User: The target is an archaeal protein containing a transglutaminase-like domain: MKDAFSPANLGVMSKLTTPIKVQELIGSLSFNQGKRLSPVQVLEQRRADCLEAAVFAHAVFQFHGIDSFLIDLRAVHDEDHILCAYKSGSHLGAVAQSKFLHLRFRSPVYKTGRDLVMSYFEHYFNFFGELSLREFSVPIRLKKGGPWLSDPKETIKLEQYLDTVRHFKVDLPEKPLPKVSKERFWREILILPEGTRVGKEYRKEVRSREH
The starting design is this 73-residue minibinder: MRRRERRRSRREELAALGEQMSRAELEREYRRANEALAARLADPDSSIYPDFSDPSTYTEEEILELIDYILSL

A model of the two together, with the target as the first chain:
């Protein structure tokens, strides 16, 4: 840990003593659309996507001796997501970076990973209004003091590992669920997905409303 | 000889067993399966790994699914 981060960066990490402080920092980062970053690079460049932010949070929790692990969330017709879950006594909370406000922080009030994950279900919808969350992984850990702290190739290796790690299915009813309104979609999105199918549809809708 | 006999899936067998077991009994079976896996694999080197060691974060249904999964590895 100390060997991977500069003294200035260790100073920043030493102040991130609680999960909510970690969430405030990762929520302030610019979204990374470029090459994968290690936790050191996330802090130095002030950039991360959901995966890189979760890995960085895991590093900060390890620095403070807070028990944590990653959970991969898989969705249909939507982007996948990743959480950094943390333990507080017998309960779980999470930190996460997302383009959607309500796919971020969770207070430690969930007894199981499934309870924690299902707290996201109502806020996890695609542009078509479909509730899109379908699977979530077993806990994933990174070796304390490992090469993943500084080597971005380890972030790439983790991303590939998410395709193979065991997942559980979300238990869905047989009857179709109601769709979420477009008004709710626009209310909950914080960062427009430029250059994506969703971003293109949003820009079309905004232009049509202007006239 | 036994060509027409339909075998229960391991998942069906574990589900039947789970109906007869308390949470504590399920966690003990889980720990035994996980310990047997660790002895078979003997590969501690990966920097990225699934943590099967703590069943307290799983539901009983998830414990049964993982027992079946681990024993199939």
């Amino acid at each position: 840990m100390k060997d991977a981060f500069s003294p200035a960066n260790l100073g920043v990490m030493s102040k991130l003593t609680t999960p909510i402080k970690v969430q405030e920092l990762i929520g302030s980062l610019s979204f990374n659309q470029g090459k994968r970053l290690s936790p050191v690079q996330v802090l130095e460049q002030r950039r991360a996507d959901c995966l890189e932010a979760a890995v960085f949070a895991h590093a900060v929790f390890q620095f403070h001796g807070i028990d944590s692990f990653l959970i991969d969330l898989r969705a249909v017709h939507d982007e996948d997501h990743i959480l950094c879950a943390y333990k507080s006594g017998s309960h779980l909370g999470a930190v996460a970076q997302s383009k959607f406000l309500h796919l971020r922080f969770r207070s430690p009030v969930y007894k199981t990973g499934r309870d924690l994950v299902m707290s996201y279900f109502e806020h996890y919808f695609n542009f078509f209004g479909e509730l899109s969350l379908r699977e979530f992984s077993v806990p994933i850990r990174l070796k304390k003091g490992g090469p993943w702290l500084s080597d971005p190739k380890e972030t790439i290796k983790l991303e590939q590992y998410l395709d193979t790690v065991r997942h559980f299915k979300v238990d869905l009813p047989e009857k179709p669920l109601p769709k979420v309104s477009k008004e709710r979609f626009w209310r909950e999105i914080l960062i427009l997905p430029e250059g994506t199918r969703v971003g293109k549809e949003y820009r079309k809708e905004v232009r049509s409303r202007e006239h | 000889m036994r060509r027409r006999e339909r075998r229960r899936s391991r998942r069906e067998e574990l589900a039947a067993l789970g109906e007869q077991m308390s949470r504590a009994e399920l966690e003990r079976e889980y720990r035994r399966a996980n310990e047997a896996l660790a002895a078979r694999l003997a590969d501690p080197d990966s920097s990225i790994y699934p943590d099967f060691s703590d069943p307290s974060t799983y539901t009983e249904e998830e414990i049964l699914e993982l027992i079946d999964y681990i024993l199939s590895l």
How does it sit?

Advisor: Binder residues 47 to 51 run along the target's P139 to K143, joined by backbone hydrogen bonds. The following loop reaches target L92 and G113, and the binder's last helix lies against target R114, R166 and F168. All structures and outcomes here are computed predictions, untested by experiment.

User: Will S47N, P50V and D51S let the binder engage the target more strongly?

Advisor: No, far less strongly, the predictions say. Binder S47 hydrogen-bonds to target E154, P50 grazes the surface, and D51 forms a salt bridge with target R141. The candidate has no reliable pose. Serine cannot supply that charge pair, which may matter, but the three effects are inseparable.

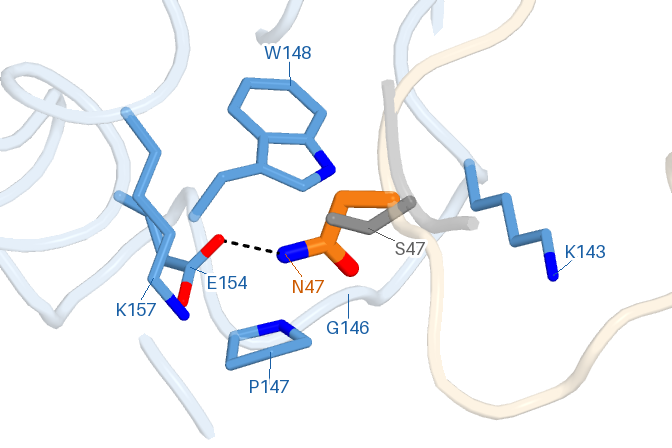
S47N near target K143 and E154, with the old side chain gray, the new one orange and target residues blue. Each close-up shows one of several predicted models, with close polar atoms joined by dashes; the description keeps to bonds found in a majority of the models.

User: With L41R, D45E and T57I, is binding tightened or loosened?

Advisor: Tightened, by the look of the prediction, so this becomes the baseline. Binder T57 rests on target L92. Isoleucine keeps that contact and the backbone bond to target G113, and adds F69 and P139. Swapping a hydroxyl for hydrocarbon plausibly suits this nonpolar patch. Positions 41 and 45 make no lasting contact, though they could contribute indirectly.

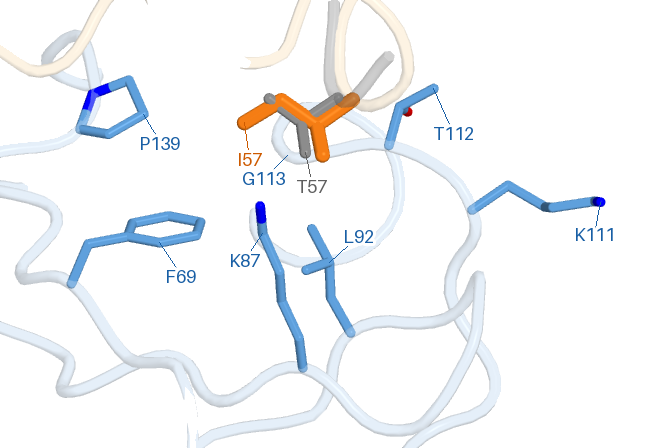
T57I beside target F69, L92 and P139.

User: Should I48A with E62Q and Y69F be considered a gain-of-binding variant?

Advisor: No, it is predicted to lose heavily. In the baseline, binder I48 nestles among target L142, K157, L158 and Y161, E62 pairs with target R114, and Y69 leans on target R166. The substitutions remove hydrophobic bulk, a charge and a hydroxyl, respectively. Any could contribute, and no dependable pose remains.

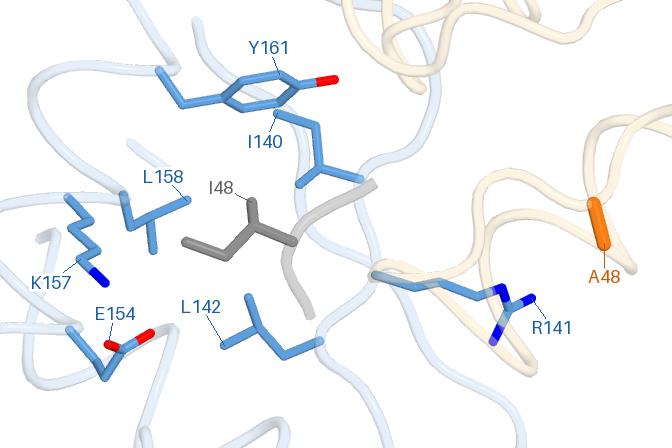
I48A laid onto the baseline pose, near target L142, L158 and Y161.

User: Claim: Y49R, E65F, L66Y and Y69K make a better binder than the baseline. Agree or disagree?

Advisor: Disagree; modelled binding is far worse, with no convincing placement. Binder Y49 lies against target R141, E65 and Y69 meet target R166, and L66 touches target F168. Putting positive charges beside both arginines probably invites repulsion, while E65F also removes a salt bridge.

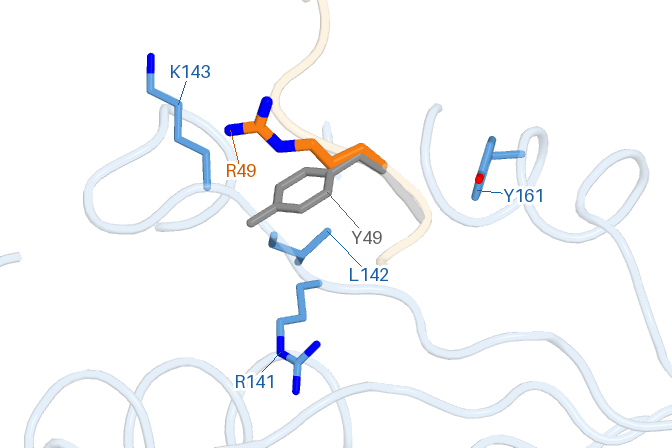
Y49R near target R141 and K143.

User: Will S47W, P50A and D54Y strengthen engagement?

Advisor: No, it is expected to be much weaker. Binder W47 keeps the backbone bond to target K143 and adds packing on K143, G146 and P147, while A50 gains a backbone hydrogen bond to target Y161. But Y54 only skims the surface where D54 pairs with target K87, and the binder shifts. The new contacts apparently fail to compensate.

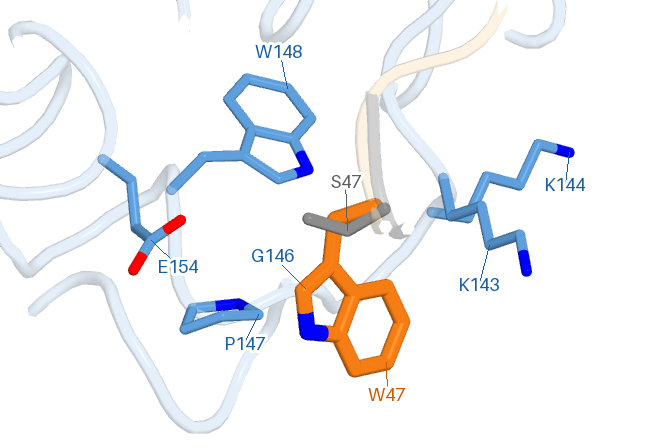
S47W beside target K143, G146 and P147.

User: Do P50M, F52K, D54E and E62Y tighten or loosen binding?

Advisor: They loosen it sharply in the prediction, leaving the pose uncertain. Binder F52 normally covers target V138, a poor partner for lysine's charge. Tyrosine cannot reproduce E62's salt bridge to target R114, and a longer acid at 54 may meet target K87 differently. No single cause can be picked out.

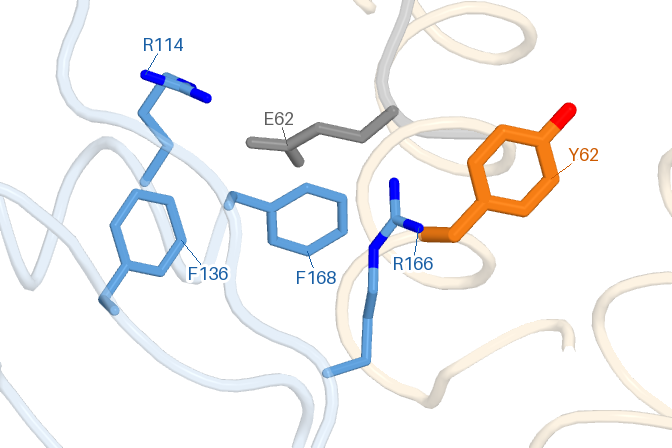
E62Y laid onto the baseline pose, near target R114 and F168.

User: Is P50I with S56Y and E65F a gain-of-binding variant?

Advisor: No, a large loss is computed, and the arrangement is unresolved. Binder P50 and S56 only brush the target, whereas E65 pairs with target R166. Losing that acid may hurt. So might replacing proline, whose ring restricts the backbone and could help shape the binding strand.

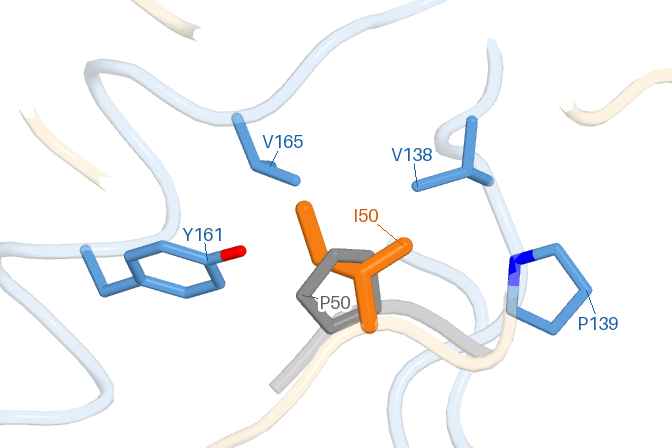
P50I near target V138, P139 and Y161.

User: Claim: R11Y, Y58M and E62V improve on the baseline. Agree?

Advisor: Disagree; predicted binding is much worse, without a trustworthy pose. Binder R11 has no steady contact, but Y58 sits against target P139 and F168, and E62 against R114 and F168. Losing an aromatic ring and an acid together plausibly undermines this patch.

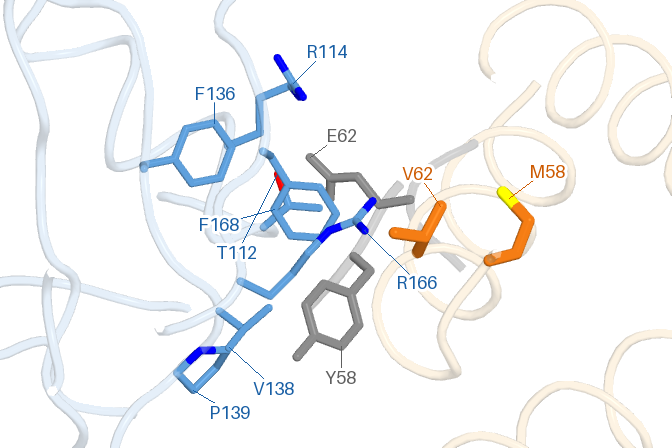
Y58M and E62V laid onto the baseline pose, near target R114, P139 and F168.

User: Will R11I, I57L and E62V give a stronger grip?

Advisor: No, a far weaker one is predicted, with no clear placement. Leucine is hydrophobic like binder I57, though its different branching could fit target F69, L92 and P139 differently. E62V again removes the partner of target R114, so leucine cannot be judged alone.

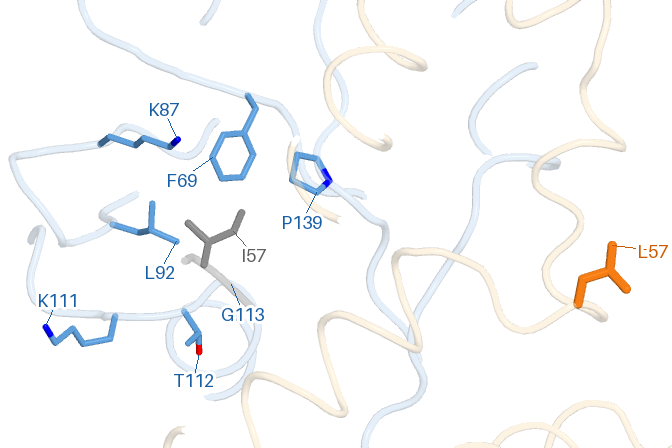
I57L laid onto the baseline pose, near target F69, L92 and P139.

User: With E13Q, S47A, I57T and Y58L, is binding tighter or looser?

Advisor: Much looser, as modelled. Binder A47 keeps its backbone bond, and position 13 stays off the interface. However, T57 and L58 both lose target P139, and L58 merely grazes target F168. The pose shifts, with binder F52 leaving target V138 and E62 no longer packing against target R114. The smaller side chains at 57 and 58 may leave this loop poorly seated.

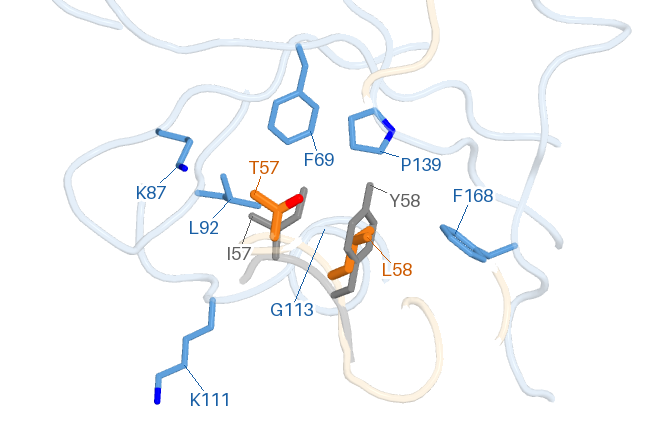
I57T and Y58L near target F69, P139 and F168.

User: Does the candidate with D51E, E62D, E65K and Y69L gain binding?

Advisor: No, it is expected to lose a great deal, and no pose is credible. Binder positions 51 and 62 stay acidic but change reach, possibly straining their salt bridges to target R141 and R114. E65K puts like charge beside target R166, while Y69L removes the ring resting on it.

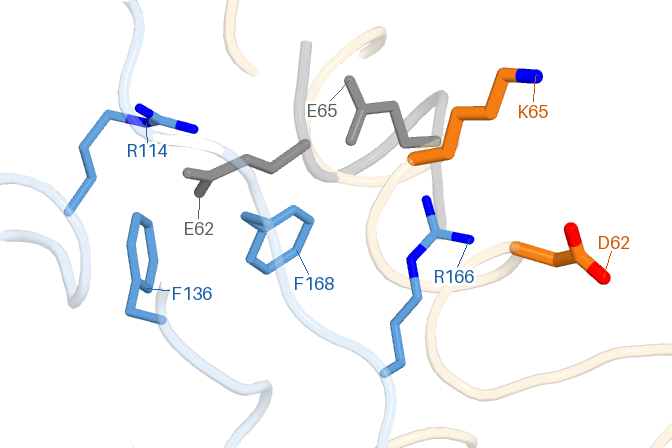
E62D and E65K laid onto the baseline pose, near target R114 and R166.

User: Claim: S47K, Y49R, I57R and Y69F bind better than the baseline. Agree?

Advisor: Disagree; computed binding is far worse, and the binder's position is undetermined. Three positive charges arrive where the baseline meets target K143, R141 and the nonpolar F69 and L92. Repulsion and the cost of burying charge are both reasonable suspects.

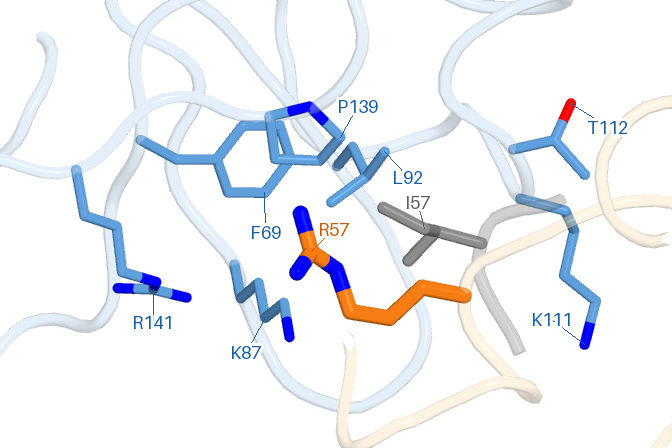
I57R laid onto the baseline pose, near target F69, K87 and L92.

User: Will S47V and Y58F let the binder engage more strongly?

Advisor: Yes, more strongly in the prediction, and both carry forward. Binder V47 keeps the backbone bond to target K143 and adds nonpolar contact with P147 and W148. F58 holds target P139 and F168 just as tyrosine does, suggesting the hydroxyl is dispensable. Elsewhere, binder E65 gains target F168 and I57 loses target P139. Valine's packing is an appealing explanation, but neither substitution is tried alone.

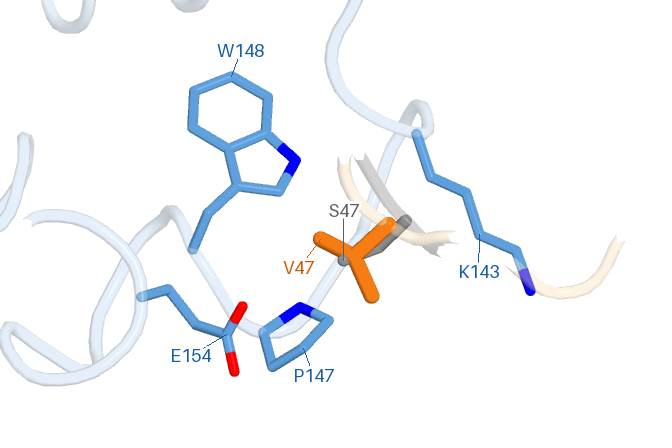
S47V beside target P147 and W148.

User: Do Y30L, I57F, I63L and L71N tighten or loosen binding?

Advisor: They are predicted to tighten it, making this the baseline. Binder I57 touches target F69 and L92. Phenylalanine gives up L92 but spans F69, I71, G113 and P139, keeping the backbone bond to G113. The broader ring probably covers this patch better, even though binder L66 loses target F168. The other three positions have no persistent contact but may share the credit.

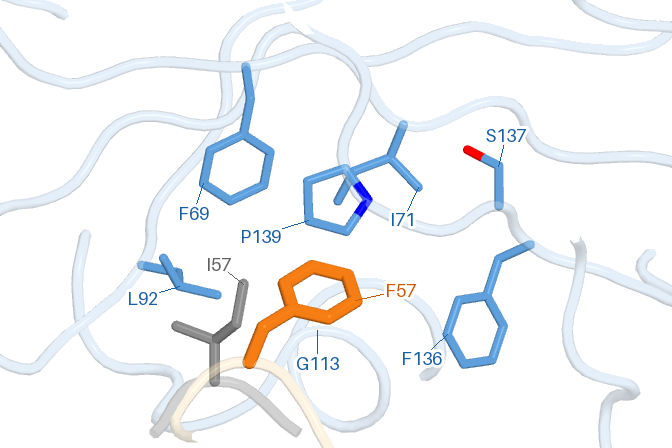
I57F among target F69, I71, G113 and P139.

User: Should E45V with E62K be considered a gain-of-binding variant?

Advisor: No, the modelled loss is large, and no reliable pose emerges. Binder E45 only brushes target K143, while E62 pairs with target R114 and touches F168. Lysine would turn that attraction into repulsion, the likelier cause, although E45V removes an acid too.

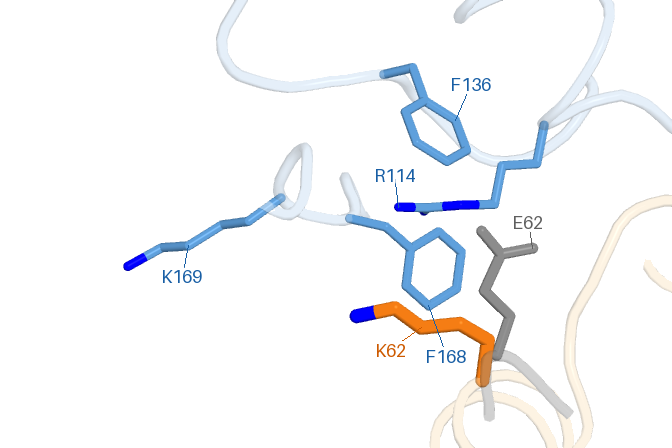
E62K near target R114 and F168.

User: Which design comes out best overall?

Advisor: The one combining Y30L, L41R, D45E, S47V, T57F, Y58F, I63L and L71N. It has a confidently modelled interface and is predicted to bind far better than the start.
Its sequence is: MRRRERRRSRREELAALGEQMSRAELERELRRANEALAARRADPESVIYPDFSDPSFFTEEELLELIDYINSL

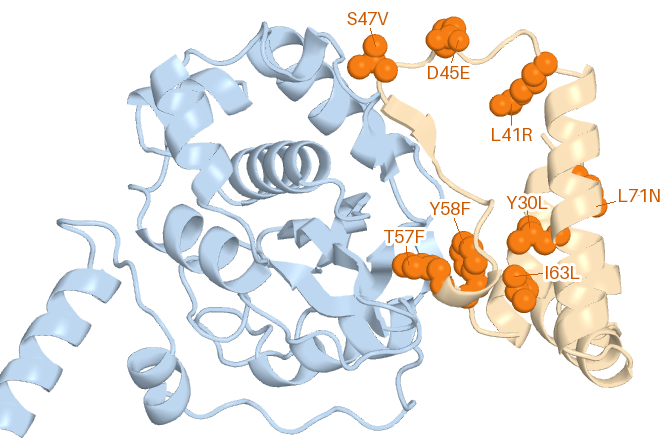
The final complex, with the target pale blue, the binder pale orange and side chains that differ from the start as orange spheres.

User: What does this target want from a binder?

Advisor: The predictions favor backbone pairing along target P139 to K143, supported by hydrophobic side chains: binder V47 on target P147 and W148, I48 among L142, L158 and Y161, and F52 on V138. In the loop, they favor aromatic rings, with binder F57 over target F69, I71 and P139, and F58 against P139 and F168.

The target's positive charges call for acids: binder D51, D54, E62 and E65 pair with target R141, K87, R114 and R166, respectively. Binder Y49 and Y69 add rings against target R141 and R166.

Avoid putting positive charge at these contacts, shrinking the hydrophobic anchors, or replacing binder P50 or E62, since every candidate doing so fares far worse in the predictions. Because substitutions always come in groups, each individual preference remains an inference.